The target was an adhesin domain-containing protein from Flavobacteriaceae: MKYFAYFLFVILAINLGYGQKTVKKVFLNPHVTSIQIDTNHFFEVQVETSREKTMVLEASIEGEYQKDLALEVSENGNTLHVAGEFQPYFNDPNDKLSAHKVVSISLHIRIPENKEVYLYGSSSNVMVEGNYKDLKVVLNDGQCTIKEVGQKVSATTRSGPISLIIASGTIKAMSKYGSIAKEYIPKGNEQFNLSSTTGNITITQAR

The starting design was a minibinder of 66 residues: GVEVLKLKKMPNGNWLKVIKQEIDGKEYIHVIYRVGHWIQQYRYPDDEANRKEIEERIKEAEREIQ

This is the structural model for those sequences.
């Protein structure tokens, strides 16, 4: 049996990372029912589902950057917690790295379908697609895009914009001081609760 | 292509593989290792700026697979 070669094959085949440096972690037989993702330290977080049993987490670093990125994963009971670790050990707080020189750290996560997923943070661009048992996103000023997610979805920002793209569902959207732009969405069993204090909410029909 | 630089298998089922791979004319070092139910893969550009970090990653992987 050549399962060792098969495992290496799978890892190389799904390593679609971009940028100069990457960290990829594969959880071969996840029995966790809940995944919590701390989006802090990532510029962008993408989460999608697949029908495969494995979980794949990949972080990429772009730009001129001298610091290590640690992709931290921990298990507690039936919950997997994912976070980035950014160790600011600049030699000089006034380093030549100017405000215009940006280091981008992105996270792409592929998980089995029908898990409970909670993403939380502050300023990250969050994009979520796929089939989840329950999906919750909580951000401050980061952008949240939810595309064709089934079942039950909750998204909350303070000021970040929220974009929902779906074919059908039951939608409750509220922005205290922002605008809500909603296309016609056929009624469906999926539940979407979108809330912001100042962020704009956009709801678009998927075809 | 792909060139294998190191391969170490442990009696406990853990393993380490270090490979060099060319992608679109640029060379990368991958440090790939298994500990229990997890496989980790670190990809670095094979250049002077990353040399120390690659060496440290390999040493850490060797400790973890024990």
């Amino acid at each position: 049996m050549k399962y060792f070669a098969y495992f290496l094959f799978v890892i190389l085949a799904i390593n679609l990372g971009y940028g100069q440096k990457t960290v990829k972690k594969v959880f071969l037989n996840p029995h966790v029912t809940s995944i919590q993702i701390d989006t802090n330290h990532f510029f962008e977080v993408q989460v999608e589902t697949s029908r495969e049993k494995t979980m794949v987490l990949e972080a990429s670093i772009e730009g001129e950057y001298q610091k290590d990125l640690a992709l931290e994963v921990s298990e507690n009971g039936n919950t997997l917690h994912v976070a980035g670790e950014f160790q600011p050990y600049f030699n000089d707080p006034n380093d030549k790295l100017s405000a215009h020189k940006v280091v981008s750290i992105s996270l792409h996560i592929r998980i089995p379908e029908n898990k409970e997923v909670y993403l939380y943070g502050s300023s990250s661009n969050v994009m979520v697609e796929g089939n989840y048992k329950d999906l919750k996103v909580v951000l401050n000023d980061g952008q949240c895009t939810i595309k064709e997610v089934g079942q039950k979805v909750s998204a909350t920002t303070r000021s970040g914009p929220i974009s929902l793209i779906i074919a059908s569902g039951t939608i409750k959207a509220m922005s205290k001081y922002g605008s809500i732009a909603k296309e016609y969405i056929p009624k469906g069993n999926e539940q979407f609760n979108l809330s912001s204090t100042t962020g704009n909410i956009t709801i678009t029909q998927a075809r | 292509g792909v060139e294998v630089l190191k391969l170490k298998k442990m009696p406990n089922g853990n393993w380490l593989k270090v490979i060099k791979q060319e992608i679109d004319g640029k060379e990368y070092i991958h440090v790939i290792y298994r500990v229990g139910h997890w496989i980790q893969q670190y990809r670095y550009p094979d250049d002077e700026a990353n040399r120390k970090e690659i060496e440290e990653r390999i040493k850490e992987a060797e400790r973890e697979i024990q």

The site centred on the target strand from Thr22 to Phe27 and its flanking loops, with which the binder's fourth strand paired through backbone hydrogen bonds. Binder Trp38 lay against target Lys25, Val26, Phe27, Leu57, Val73 and Leu80, while Glu53, on the binder's helix, formed a salt bridge with target Lys21. All structures and binding effects here were computed, so experiments might show something different. Each design was made from, and compared with, the best one so far, called the reference.

The predicted affinity conferred by R34Y and W38K trailed far behind that of the starting design. Binder Arg34, on the third strand, had rested on target Leu28, and Trp38 had covered a largely hydrophobic patch. The variant could not be placed reliably on the target. Trading an aromatic ring for a charge was a plausible cause, although the two replacements were not separated here.

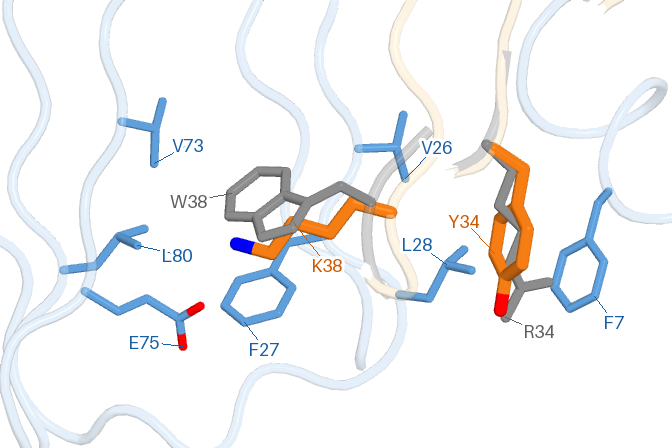
W38K and R34Y laid onto the reference pose near target Phe27, Leu28 and Val73, with old side chains gray, new ones orange and target residues blue. Here and below, any dashes link polar atoms that lie close in one sampled model; only those that persist from model to model count as bonds in the text.

The pair Y28F and Q41R was about binding-neutral in the prediction, and the reference stayed. Binder Tyr28, on the third strand, had grazed target Gln20, whereas Phe28 made no lasting contact. Binder Gln41 had paired with the backbone of target Lys24, but Arg41 paired with Val73 and Glu75 and formed a salt bridge with Glu72. A similar outcome thus concealed a different pose.

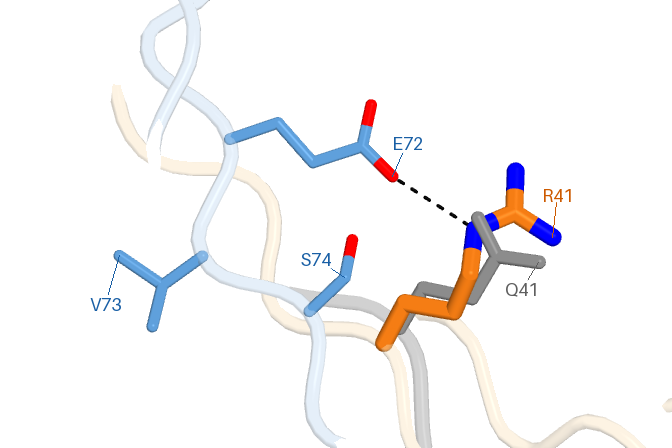
Q41R near target Glu72, Val73 and Ser74, with the old binder laid onto the new pose.

With W38R alone, computed affinity for the target decreased sharply, and no dependable pose emerged. Arginine is long, but its charged tip is a poor substitute for an indole ring against target Phe27, Leu57, Val73 and Leu80. This single replacement suggested that the binder depended on nonpolar packing at position 38.

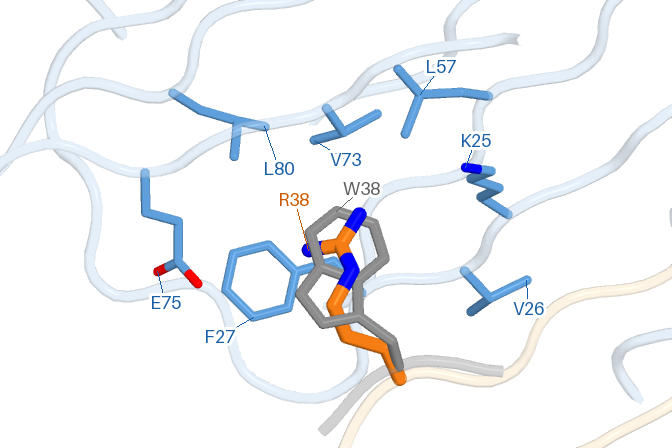
W38R laid onto the reference pose among target Phe27, Leu57, Val73 and Leu80.

The Q40D variant was predicted to bind the target better and became the reference. On the binder's fourth strand, Gln40 had simply leaned against target Lys25. Asp40 kept that contact and added a salt bridge, so the gain probably came from giving the lysine a direct polar partner.

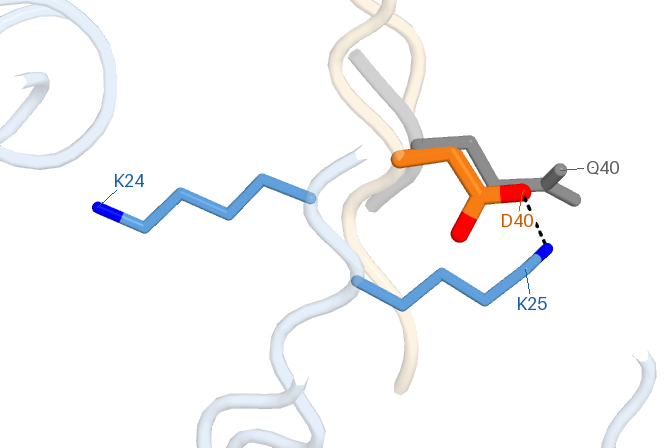
Q40D beside target Lys24 and Lys25.

With I32K, the modelled association seemed to deteriorate. In the reference, Ile32 on the binder's third strand had touched target Phe7 and Ile11. Lys32 held neither, and a hydrogen bond from binder Arg43 to the backbone of target Gln20 also disappeared. A charged side chain presumably suited those nonpolar neighbours poorly.

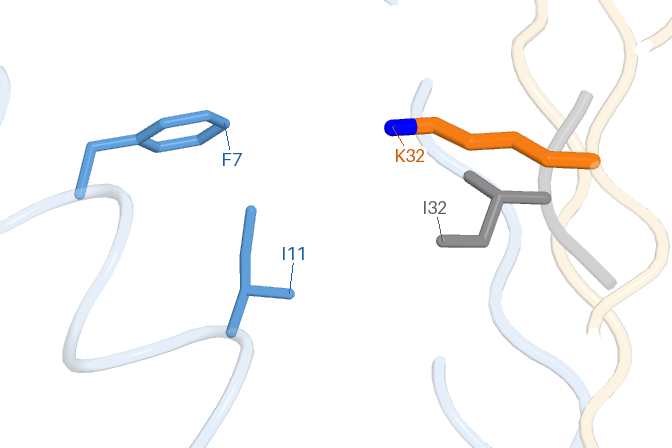
I32K beside target Phe7 and Ile11.

With L7M and H37V included, the binder was expected to underperform the reference by a wide margin. Position 7, on its first strand, had no stable target contact either way. Its loop residue His37 had lain against target Phe27 and paired with the backbone of Leu28, whereas Val37 engaged target Leu71 in another pose. The loop replacement was therefore the likelier cause, though it was not tested alone.

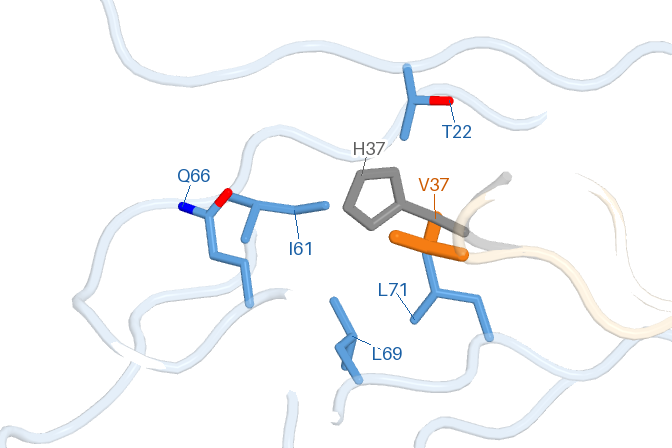
H37V near target Leu69 and Leu71, with the old binder laid onto the new pose.

The computed affinity conferred by I32M and Q41I fell far short of the reference's. Binder Ile32 had contacted target Phe7 and Ile11, while Gln41 had touched target Ile14 and paired with Lys24. No trustworthy pose remained to explain the result. Methionine is still nonpolar and isoleucine usually suits a strand, but such general preferences were not enough here.

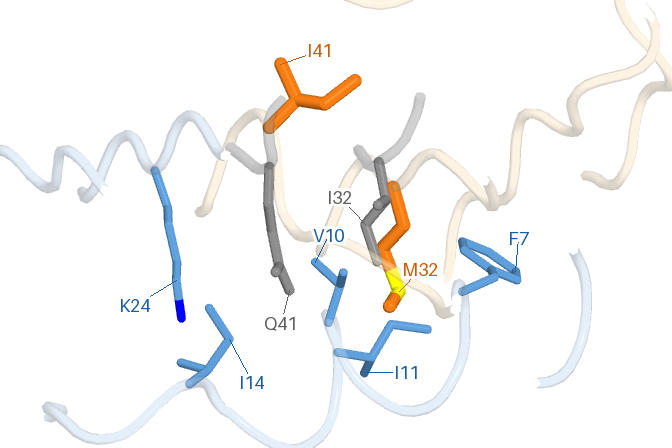
Q41I and I32M laid onto the reference pose near target Phe7, Ile11, Ile14 and Lys24.

Together, I39L and E53M were a predicted loss for binding. Binder Leu39 kept the backbone bond to target Val26, but its side chain met Phe9 instead of Leu28. Binder Met53 spread across target Lys21, Gln66, Lys67, Asp68 and Tyr89, and binder Tyr44 and Glu56 gained contacts too. The wider packing may not have made up for losing the salt bridge to target Lys21 and the bond from binder Arg43 to target Gln20.

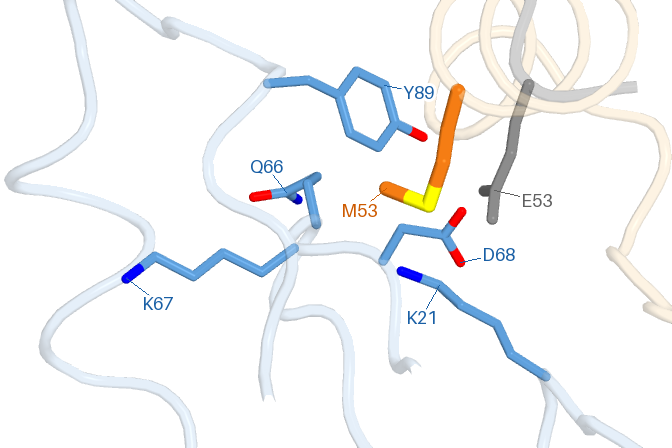
E53M among target Lys21, Gln66, Lys67, Asp68 and Tyr89.

With H37Q and D40N, predicted affinity increased, and both were carried into the new reference. Binder Gln37 preserved the histidine's contacts with target Phe27 and Leu28. Binder Asn40 made a hydrogen bond to target Lys25 in place of the salt bridge and packing. A short polar partner for that lysine apparently sufficed without a charge, although neither replacement could be credited alone.

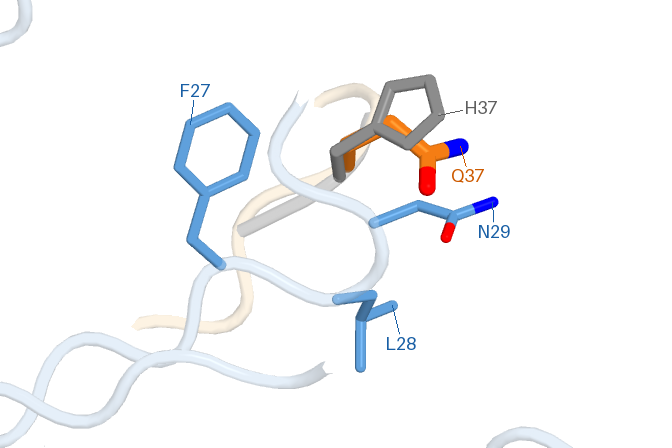
H37Q beside target Phe27, Leu28 and Asn29.

The variant carrying K17L and E53K bound far worse in the prediction. Lys17, on the binder's second strand, had rested on target Phe7, and Glu53 had paired with target Lys21 despite the like charge of target Asp68 nearby. The variant had no reliable pose. Repulsion between the new lysine and target Lys21 was a reasonable explanation, but K17L may have contributed.

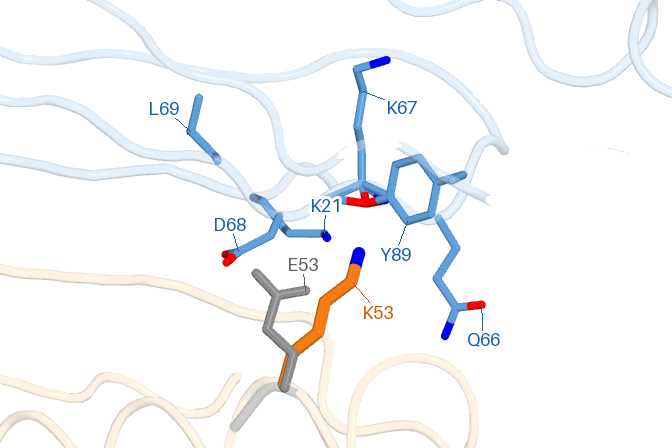
E53K laid onto the reference pose near target Lys21, Lys67 and Asp68.

With Q37R and R43E, the modelled association deteriorated greatly. Binder Arg37 kept the loop's contacts and added a hydrogen bond to target Asn29 and a salt bridge with Glu75. On the fourth strand, binder Glu43 still paired with target Thr22, but exchanged packing there for a hydrogen bond and lost the arginine's bond to the backbone of target Gly17. Binder Glu53 also stopped packing against target Asp68. The charge reversal at 43 may have outweighed the added bonds.

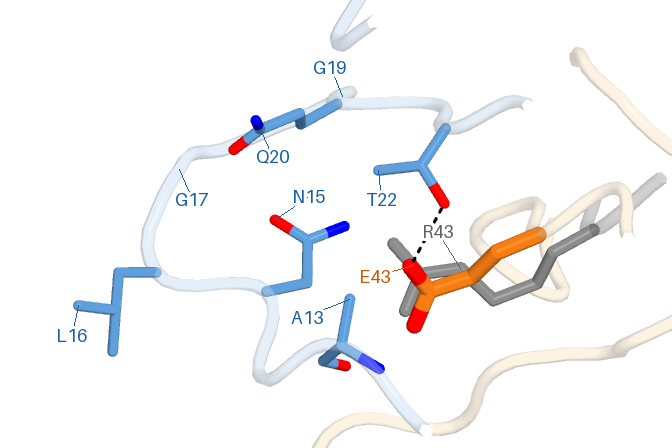
R43E near target Gly17, Gly19, Gln20 and Thr22.

Carrying W15Y and Q41R, the binder was expected to fall well below the reference. Trp15, on its second strand, had lain against target Tyr3 and Phe7, while the smaller Tyr15 found no steady partner. Binder Arg41 again engaged target Glu72 through Glu75 in a different pose. That shift accompanied both designs containing Q41R, which implicated the arginine in the move without proving that it caused this loss.

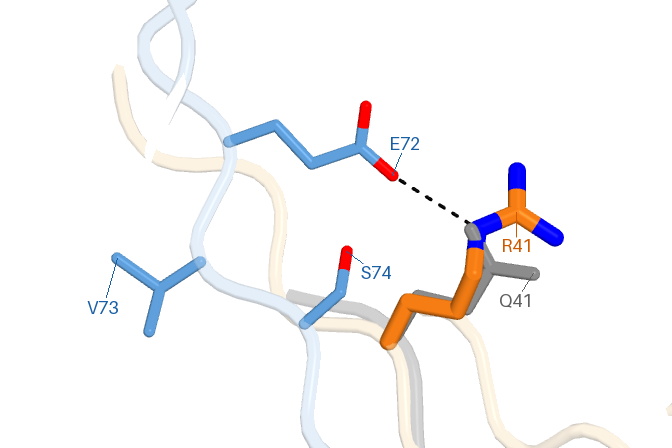
Q41R beside target Glu72, Val73 and Ser74, with the old binder superposed on the new pose.

The predicted affinity conferred by I19M and R34M trailed the reference's by a large margin. Binder Ile19, on the second strand, had touched target Ile11, and binder Arg34 had touched target Tyr3 in this reference. With two flexible methionines, no convincing pose was found, leaving the cause unresolved.

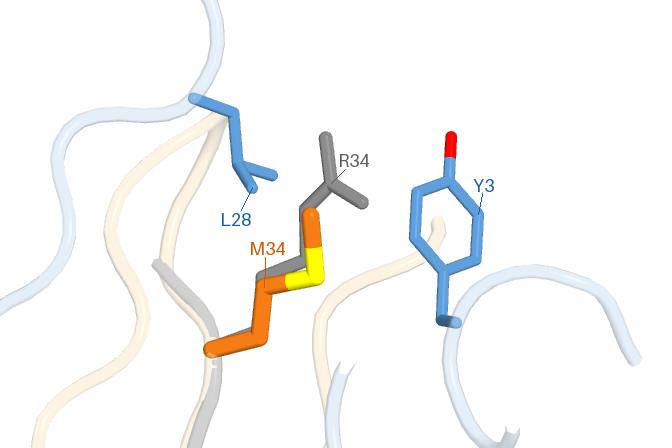
R34M laid onto the reference pose near target Tyr3 and Leu28.

Y28I with I39W was a large computed loss for binding. Binder position 28 gave up its glancing contacts with target Tyr18, Gly19 and Gln20. Binder Ile39 had paired with target Val26 and rested on Leu28, whereas Trp39, in another pose, paired with target Leu71 and Val73 and touched Glu72 and Pro88. The bulky ring may have fitted the original arrangement poorly.

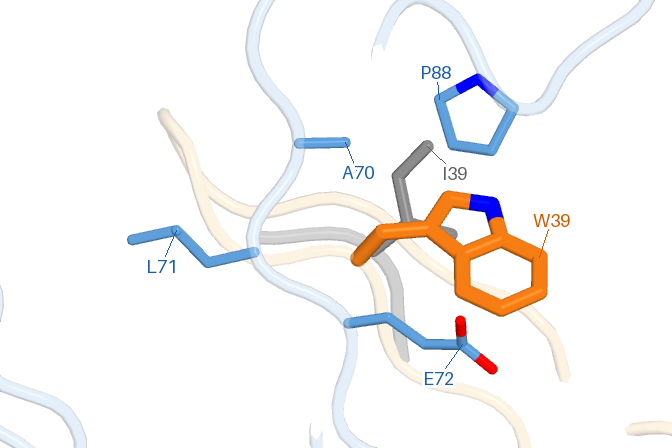
I39W near target Leu71, Glu72 and Pro88, with the old binder laid onto the new pose.

With Q37W, expected affinity for the target decreased. Binder Trp37 retained the backbone bond to target Leu28 and lay across Phe27, Leu28 and Asn29, while binder Arg34 lost touch with target Tyr3. These contacts did not clearly explain the decline, but covering more of the target evidently brought no net benefit here.

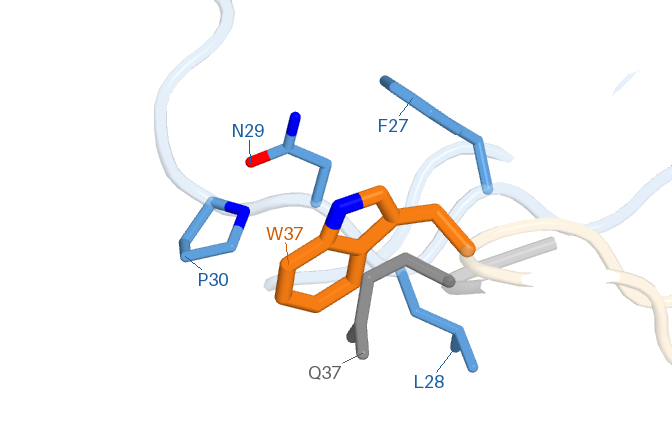
Q37W beside target Phe27, Leu28, Asn29 and Pro30.

The variant with K20R and H30D was predicted to bind better and became the reference. Neither position, on the binder's second and third strands respectively, had a persistent target contact before or after. Elsewhere, binder Lys17 and Ile32 lost contact with target Phe7, as did binder Arg34 with target Tyr3. The contacts did not account for the gain, which may have come indirectly through the binder's own sheet or its charge.

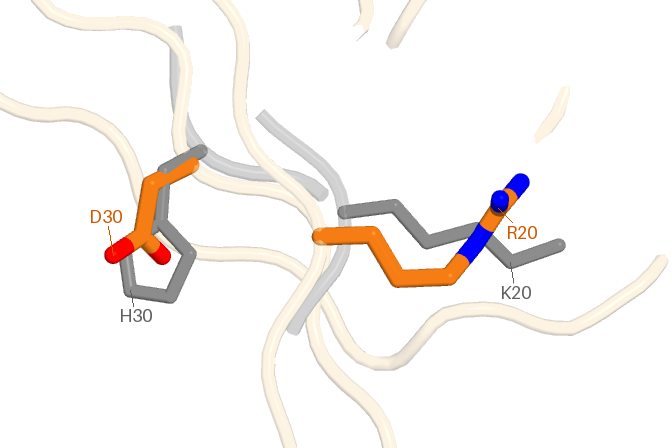
H30D and K20R, with no target residue near enough to be drawn.

That design was the best overall, carrying K20R, H30D, H37Q and Q40N relative to the start, and was predicted to bind far better than the starting design: GVEVLKLKKMPNGNWLKVIRQEIDGKEYIDVIYRVGQWINQYRYPDDEANRKEIEERIKEAEREIQ

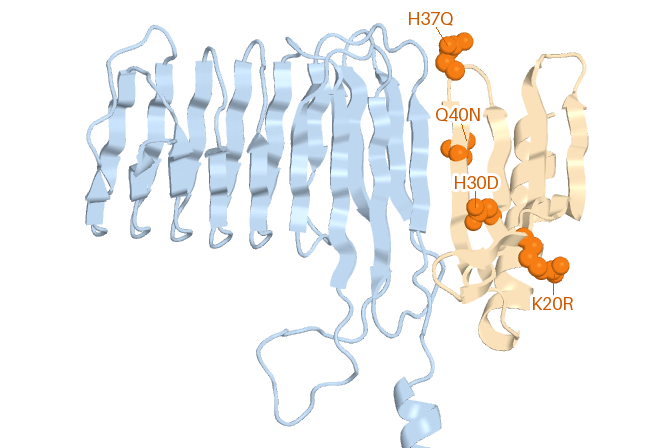
The whole final complex, with the target pale blue, the binder pale orange and the side chains that differ from the start as orange spheres.

Overall, the predictions favored a binder whose residues 37, 39, 41 and 43 paired with the backbone of target Leu28, Val26, Lys24 and Thr22, as in the confidently modelled final interface. The clearest side-chain preferences were a large aromatic, Trp38, on the target's hydrophobic patch and a short polar residue at 40, asparagine or aspartate, facing target Lys25. The best design also placed Gln37 against target Phe27, Ile39 against Leu28 and Tyr42 against Val23, and met target Lys21 with binder Tyr44, Asn50 and Glu53. Support for keeping binder Ile39, Gln41, Arg43 and Glu53 came only from paired replacements, as did support for Arg20 and Asp30 away from the interface.

The predictions disfavored a positive charge at binder position 32 or 38 and tryptophan at 37. Less certainly, they argued against charge reversal at 43 or 53, and against valine at 37, tryptophan at 39 or arginine at 41, each of which accompanied a move toward target Leu71 through Glu75. Preserving the strand pairing and matching the chemistry along it was a better guide to predicted affinity than adding contacts.